Biochemist: The target is a limonene-1,2-epoxide hydrolase domain-containing protein from Pseudomonadota.

Its sequence is: MRHCRENVRKFHCDFGIGNKFTVDWTVVHIAGAGNVVLNERNDIFLHENGWRITLPVMVTVTVENGVITVWRDYFDPADFDRQLNQIGK

The starting nanobody is: QLQLVESGGGLVQAGGSMRLSCAASRNIRYDIAGWHRQAPGKQRELVAKIFLNYPDYADSVKGRFTISRDNTKNTVYLQMNSLKVEDTAVYYCAAYSPFRGLSYWGQGTQVTVSS

In silico complex, binder last:
């Protein structure tokens, strides 16, 4: 399976994500405040060996003249690390 | 914005060893980090990647190359042993942010393996 479709699948092929694990973004809430887009996501990391990490993320993106100038991600790294430590047990 | 700067490339005899370093301008603990290479006239290929503590390697380098990271220095390493002439390429450090779906690339460092 060497074909890479445009956009999302190209990223997966370049880093082997589609071969070993997937990353899926599920937007829960989205809002705008001027030129800032705010969203709440549930990000899912799923590996071929069956491990799964689900991580709530808050994101803000500032757009100026059609270009993203600021991108902020907020998540709990202790939650991420806790789920990661359970992998391989 | 993430900046990646490779160092450690150069000329080495076949059978020799070399260590590449990639310094990141921010913490990349939760990014997928890796090394790609491109020989003249060939397509760029993944050499090694690491996510958290899980490395993965191209078949052509397994057992000879080791990827590692030092999160206190925001640095990713590629230890290359038992080098072959066919390892000659420009080596690129890369990072992929799974939260943004964006790839970031260094400018590359030349590795030349002479027989």
């Amino acid at each position: 399976m060497r074909h890479c479709r445009e956009n999302v699948r190209k990223f997966h092929c370049d880093f082997g994500i589609g071969n070993k694990f997937t990353v899926d973004w599920t937007v829960v809430h989205i809002a705008g405040a001027g030129n800032v887009v705010l969203n709440e996501r549930n990000d899912i990391f799923l590996h071929e060996n069956g491990w799964r990490i689900t991580l709530p993320v808050m994101v803000t993106v500032t757009v100026e003249n059609g270009v993203i100038t600021v991108w902020r991600d907020y998540f709990d790294p202790a939650d991420f690390d806790r789920q990661l430590n359970q992998i391989g047990k | 914005q993430l900046q990646l700067v490779e160092s450690g490339g150069g000329l080495v005899q076949a059978g020799g060893s070399m260590r590449l370093s990639c310094a990141a301008s921010r913490n990349i603990r939760y990014d997928i980090a890796g090394w790609h290479r491109q020989a003249p006239g060939k397509q760029r290929e993944l050499v090694a990647k690491i996510f958290l503590n899980y490395p993965d390697y191209a078949d052509s380098v397994k057992g000879r190359f080791t990827i590692s990271r030092d999160n206190t220095k925001n640095t990713v390493y590629l230890q290359m042993n038992s080098l072959k002439v066919e390892d000659t390429a420009v080596y690129y450090c890369a990072a992929y942010s799974p939260f943004r779906g964006l790839s970031y690339w260094g400018q590359g460092t030349q590795v030349t393996v002479s027989s």

Structural biologist: However plausible they sound, the structures and binding effects here are all computed, not measured.

Biochemist: Does changing the binder's Tyr30 to Lys, in CDR1, weaken binding?

Structural biologist: Yes, it is predicted to. An aromatic ring gives way to a flexible, positively charged chain. Neither this candidate nor the starting design has a reliable position on the target, so contacts can't explain the difference. The starting design remains the current lead.

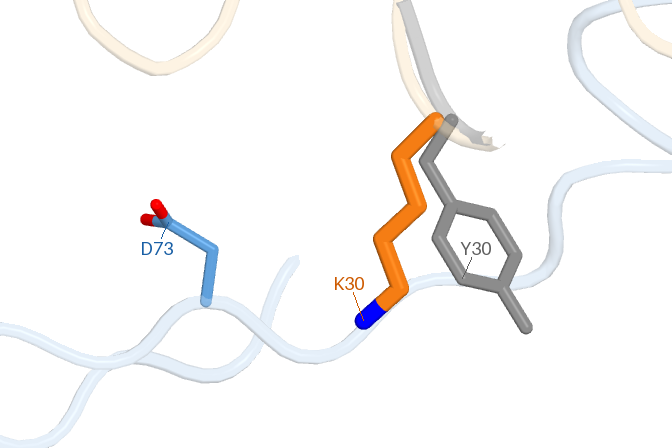
Tyr30 to Lys near target Asp73, with the old binder laid onto the new pose, the old side chain gray, the new one orange and the target blue. Only one of the repeated predictions is pictured each time, with dashes for its possible hydrogen bonds; the text goes by what most predictions agree on, which may be fewer bonds.

Biochemist: Should Pro98 to Ser, in the binder's CDR3, go into affinity maturation?

Structural biologist: No, it is expected to undermine binding. The placement stays uncertain. Proline restrains the backbone and offers a nonpolar ring, and a small, polar serine may suffer from lacking either property.

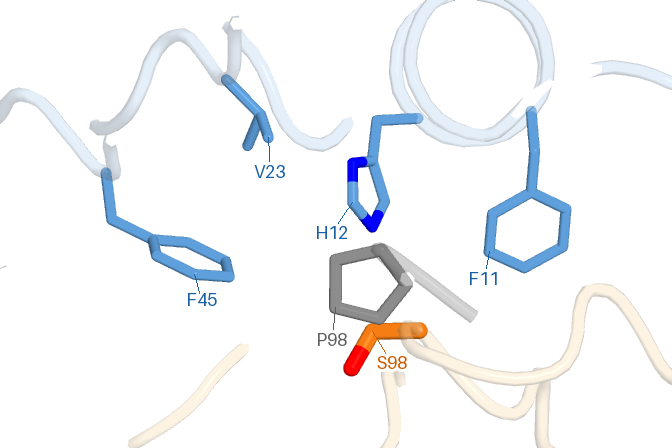
Pro98 to Ser, with target Phe11, His12, Val23 and Phe45.

Biochemist: Pick the word for binding with Pro98 to Ile: stronger or weaker?

Structural biologist: Neither; the predictions are about equal. This candidate does take a defined position, with binder Ile98 resting against target Phe45 and making a backbone hydrogen bond to target Trp25. A modest nonpolar side chain seems acceptable, but without a gain the current lead keeps proline.

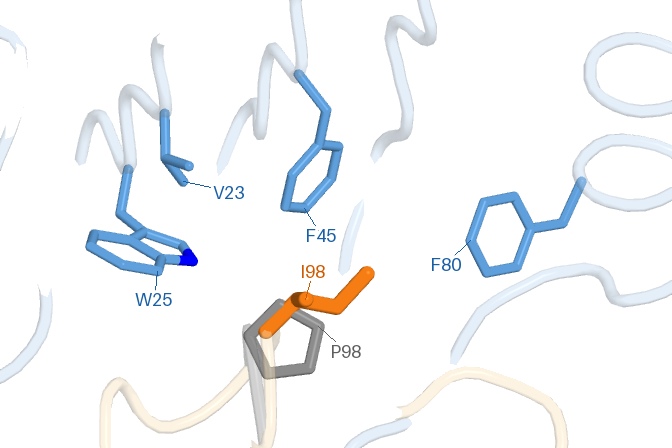
Pro98 to Ile, with target Val23, Trp25, Phe45 and Phe80.

Biochemist: Back in CDR1, does Tyr30 to Val weaken binding?

Structural biologist: Yes, in the model it does, and there are no dependable contacts to compare. Valine is nonpolar but short and branched, so hydrophobicity alone apparently can't replace tyrosine.

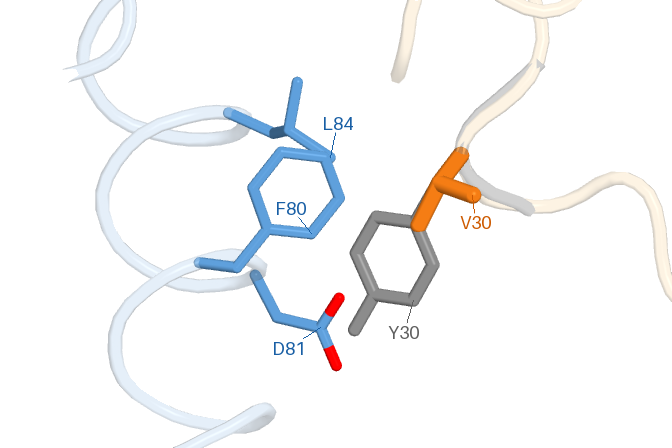
Tyr30 to Val, with the old binder laid onto the new pose beside target Phe80, Asp81 and Leu84.

Biochemist: Should Tyr30 to Met be taken forward?

Structural biologist: No, it also lowers predicted binding, again without a settled position. Methionine has more reach than valine, yet like valine and lysine it lacks tyrosine's ring and hydroxyl. I infer that one or both matter, and the binder keeps Tyr30.

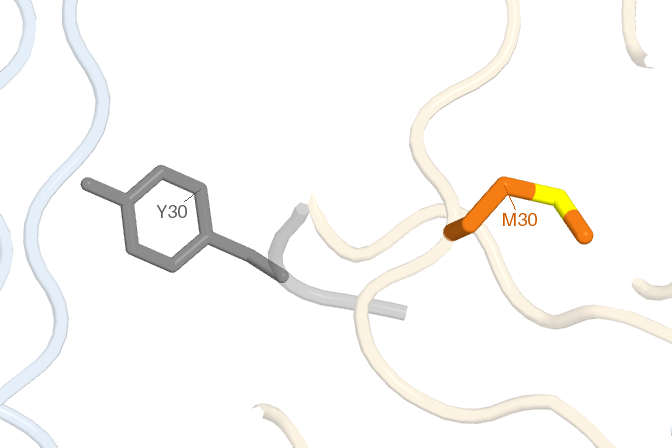
Tyr30 to Met, with the old binder laid onto the new pose and no target residue close enough to draw.

Biochemist: Is binding stronger or weaker with Leu52 to Asp, in the binder's CDR2?

Structural biologist: Weaker, by prediction. A nonpolar side chain becomes a short, negative one that is costly to remove from water. That may be the penalty, but neither version is placed well enough to tell.

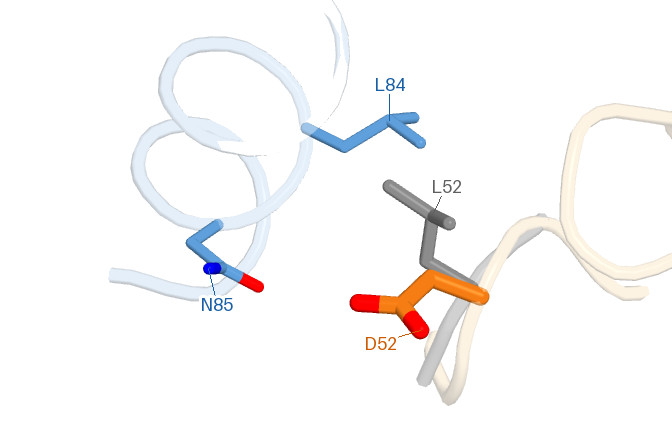
Leu52 to Asp, with the old binder laid onto the new pose beside target Leu84 and Asn85.

Biochemist: Does changing binder Pro98 to Glu weaken binding?

Structural biologist: Yes, computed binding drops, and no trustworthy arrangement emerges. With serine and glutamate both losing ground while isoleucine holds level, this position appears to dislike polar side chains.

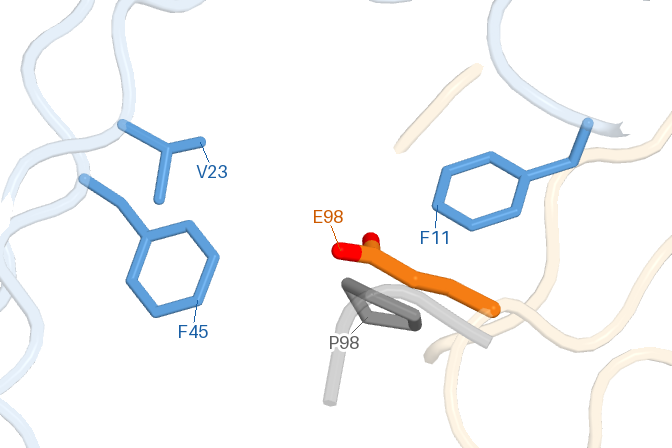
Pro98 to Glu, with target Phe11, Val23 and Phe45.

Biochemist: Should Tyr54 to Phe, in CDR2, go into the maturation round?

Structural biologist: Yes, it is predicted to boost binding. The binder now settles into a defined position, with its Phe54 against target Trp51 and Leu84. Only a hydroxyl is removed, which suggests that a plain ring suits these hydrophobic neighbours better. This candidate becomes the current lead.

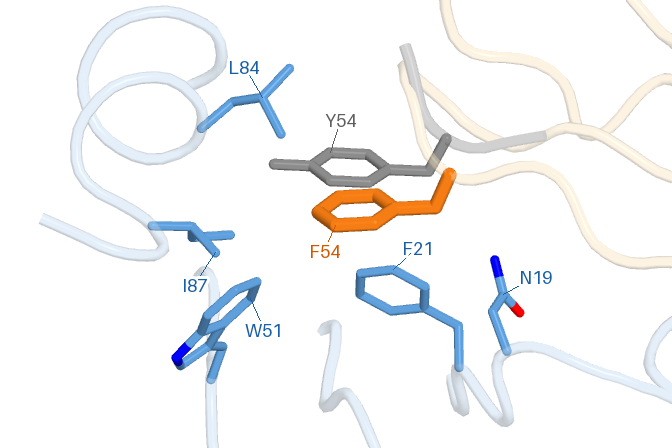
Tyr54 to Phe, with target Phe21, Trp51, Leu84 and Ile87.

Biochemist: Which word fits binding with Phe99 to Trp, in CDR3: stronger or weaker?

Structural biologist: Weaker, in the model. Binder Phe99 nestles among target Phe45, Leu55, Val57 and Phe75 and makes a backbone hydrogen bond to target Arg41. With tryptophan the placement becomes unreliable. The larger double ring probably doesn't fit that hydrophobic pocket, so phenylalanine stays.

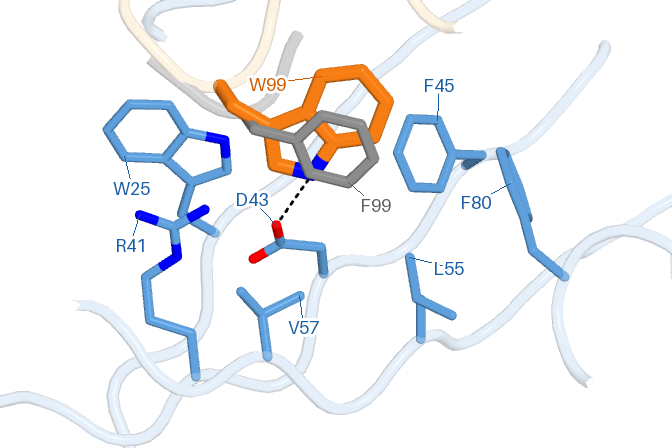
Phe99 to Trp, with target Arg41, Phe45, Leu55 and Val57 among the surrounding residues.

Biochemist: Next door in the same loop, does Arg100 to Leu weaken binding?

Structural biologist: Yes, and the predicted loss is large. Binder Arg100 forms a salt bridge with target Asp73, lies against target Trp71 and hydrogen-bonds to that tryptophan's backbone. Leucine's side chain offers neither charge nor hydrogen-bond donors, which likely explains why this candidate has no convincing position.

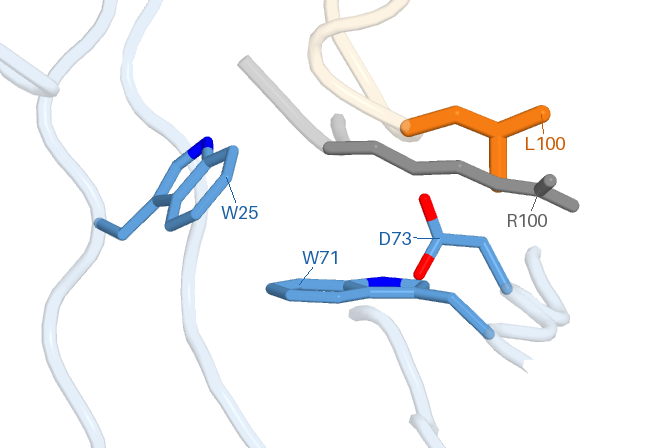
Arg100 to Leu, with target Trp25, Trp71 and Asp73.

Biochemist: Does Phe51 to Leu, in CDR2, belong in affinity maturation?

Structural biologist: No, it is expected to undermine binding severely. Binder Phe51 sits against two target rings, Phe21 and Phe45, whereas the leucine candidate can't be placed with confidence. Leucine is still hydrophobic, so the broad, flat aromatic face seems to be what counts.

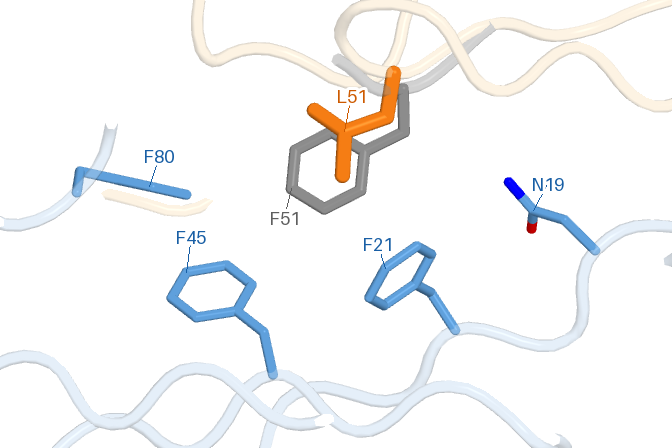
Phe51 to Leu, with the variant laid onto the earlier design's pose beside target Asn19, Phe21, Phe45 and Phe80.

Biochemist: Stronger or weaker with binder Phe54 to His?

Structural biologist: Weaker, as computed. Phenylalanine touches target Trp51 and Leu84, and with histidine the binding arrangement is uncertain again. Histidine and tyrosine are both more polar and both do worse, which points to a preference for a nonpolar ring. The current lead keeps Phe54.

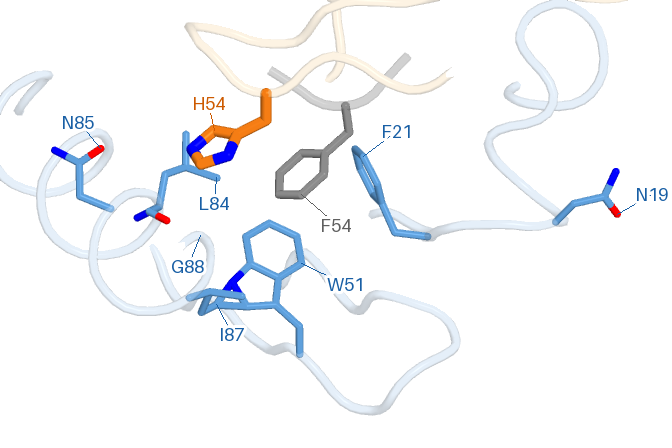
Phe54 to His, with target Phe21, Trp51, Leu84 and Ile87 among the surrounding residues.

Biochemist: Does changing binder Leu52 to Tyr weaken binding?

Structural biologist: No, it greatly strengthens predicted binding. Leucine makes only nonpolar contact, with target Phe80 and Leu84. Tyrosine lies along the same target helix, touching Asp81, Leu84 and Asn85 and hydrogen-bonding to Asp81 and Asn85. A ring with a hydroxyl suits that mixed surface, and the negative Asp81 may also explain why aspartate fares poorly at this position.

The whole binder shifts too. Its Tyr30 gains contact with target Asp81 and Leu84 and a hydrogen bond to the backbone of target Pro77, while its Phe54 leaves target Trp51 and Leu84. Some of the gain may come from this rearrangement. The current lead now carries Tyr52 and Phe54.

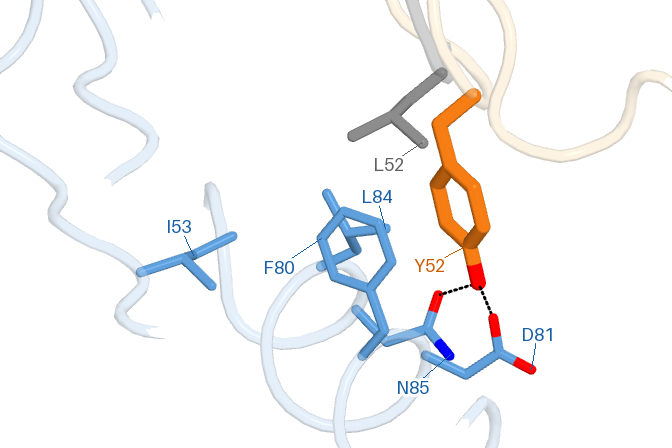
Leu52 to Tyr, with target Ile53, Phe80, Asp81, Leu84 and Asn85.

Biochemist: Should Ala94 to Trp, at the start of CDR3, go into the maturation round?

Structural biologist: Yes, modelled binding improves, though the contacts don't explain why. Neither side chain touches the target consistently, and binder Phe99 loses a contact with target Asp73. The larger residue might support the loop, but that is a guess. Trp94 joins Tyr52 and Phe54 in the current lead.

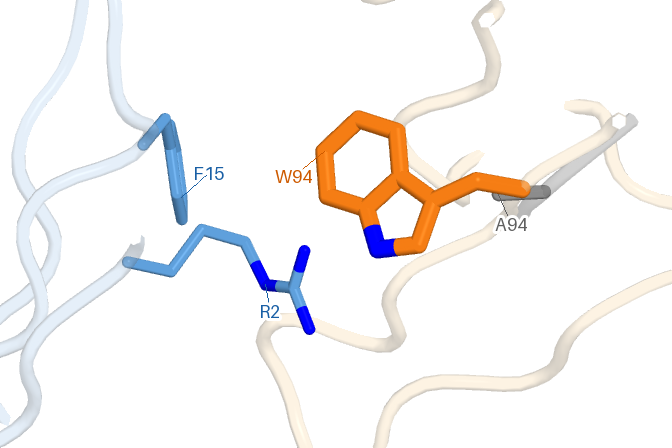
Ala94 to Trp, with target Arg2 and Phe15.

Biochemist: Pick the word for binding with Arg29 to Asn, in CDR1: stronger or weaker?

Structural biologist: Much weaker, in the prediction. Binder Arg29 forms a salt bridge with target Asp81, while the shorter, neutral asparagine makes no lasting contact. That charge pair appears to be an important hold on the helix, so arginine stays.

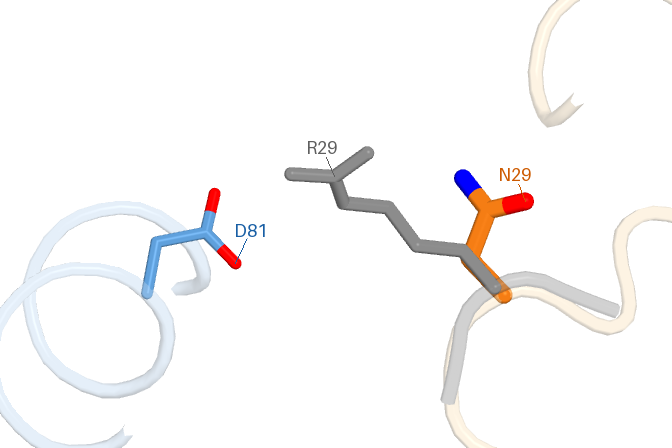
Arg29 to Asn, with target Asp81.

Biochemist: Does changing binder Pro98 to Phe weaken binding?

Structural biologist: Yes, it is predicted to. Phenylalanine keeps proline's contacts with target Phe15 and Phe45 and the backbone hydrogen bond to target Trp25, and it also reaches target Val23. Binder Lys49 and Asp56 even gain hydrogen bonds to the backbone of target Asn19. However, binder Phe99 loses touch with target Phe45. The bulky ring may disturb its neighbour's fit, and the added contacts apparently don't compensate. Proline stays.

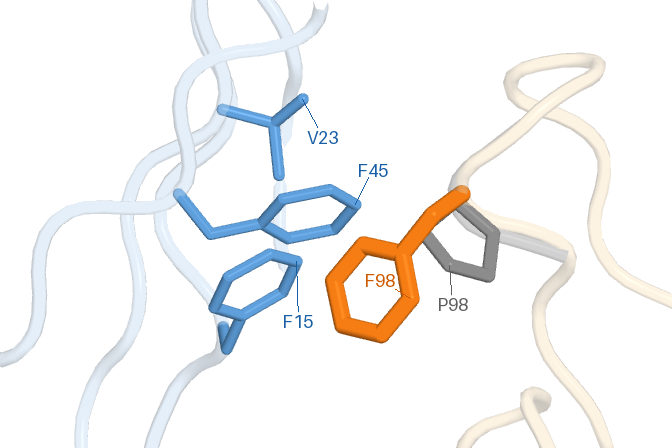
Pro98 to Phe, with target Phe15, Val23 and Phe45.

Biochemist: Which candidate is best overall?

Structural biologist: The one combining Leu52 to Tyr, Tyr54 to Phe and Ala94 to Trp. Its predicted binding is far better than the starting design's, with moderate confidence in the modelled interface.

Its sequence is: QLQLVESGGGLVQAGGSMRLSCAASRNIRYDIAGWHRQAPGKQRELVAKIFYNFPDYADSVKGRFTISRDNTKNTVYLQMNSLKVEDTAVYYCWAYSPFRGLSYWGQGTQVTVSS

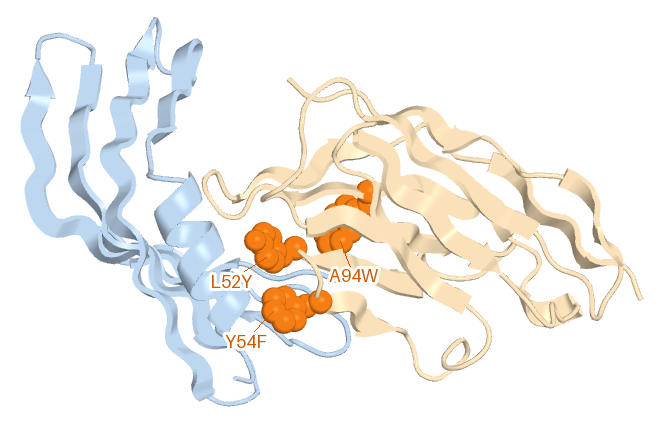
The whole final complex, with the target pale blue, the binder pale orange and the side chains that differ from the start as orange spheres.

Biochemist: What does this target want from a binder?

Structural biologist: The predictions favor well-fitted aromatic rings together with arginines that reach acidic residues. Binder Arg29 pairs with target Asp81, and binder Arg100 with target Asp73. Along the target helix around Asp81 and Leu84, they favor tyrosines at binder positions 30 and 52, which both pack and hydrogen-bond.

On the hydrophobic strands they favor phenylalanine: binder Phe51 against target Phe21 and Phe45, and binder Phe99 in the pocket around target Phe45, Leu55 and Val57. Binder position 54, which ends up against target Phe21 and Ile87, also does best with phenylalanine, although those comparisons precede the shift in position. Binder position 98 suits a compact nonpolar residue such as proline or isoleucine, and tryptophan at 94 helps without a steady target contact.

The predictions argue most strongly against giving up either arginine or the ring of binder Phe51. They also disfavor, on the binder, extra ring bulk at 98 or 99, polar side chains at 54 or 98, aspartate at 52 and nonaromatic replacements at 30.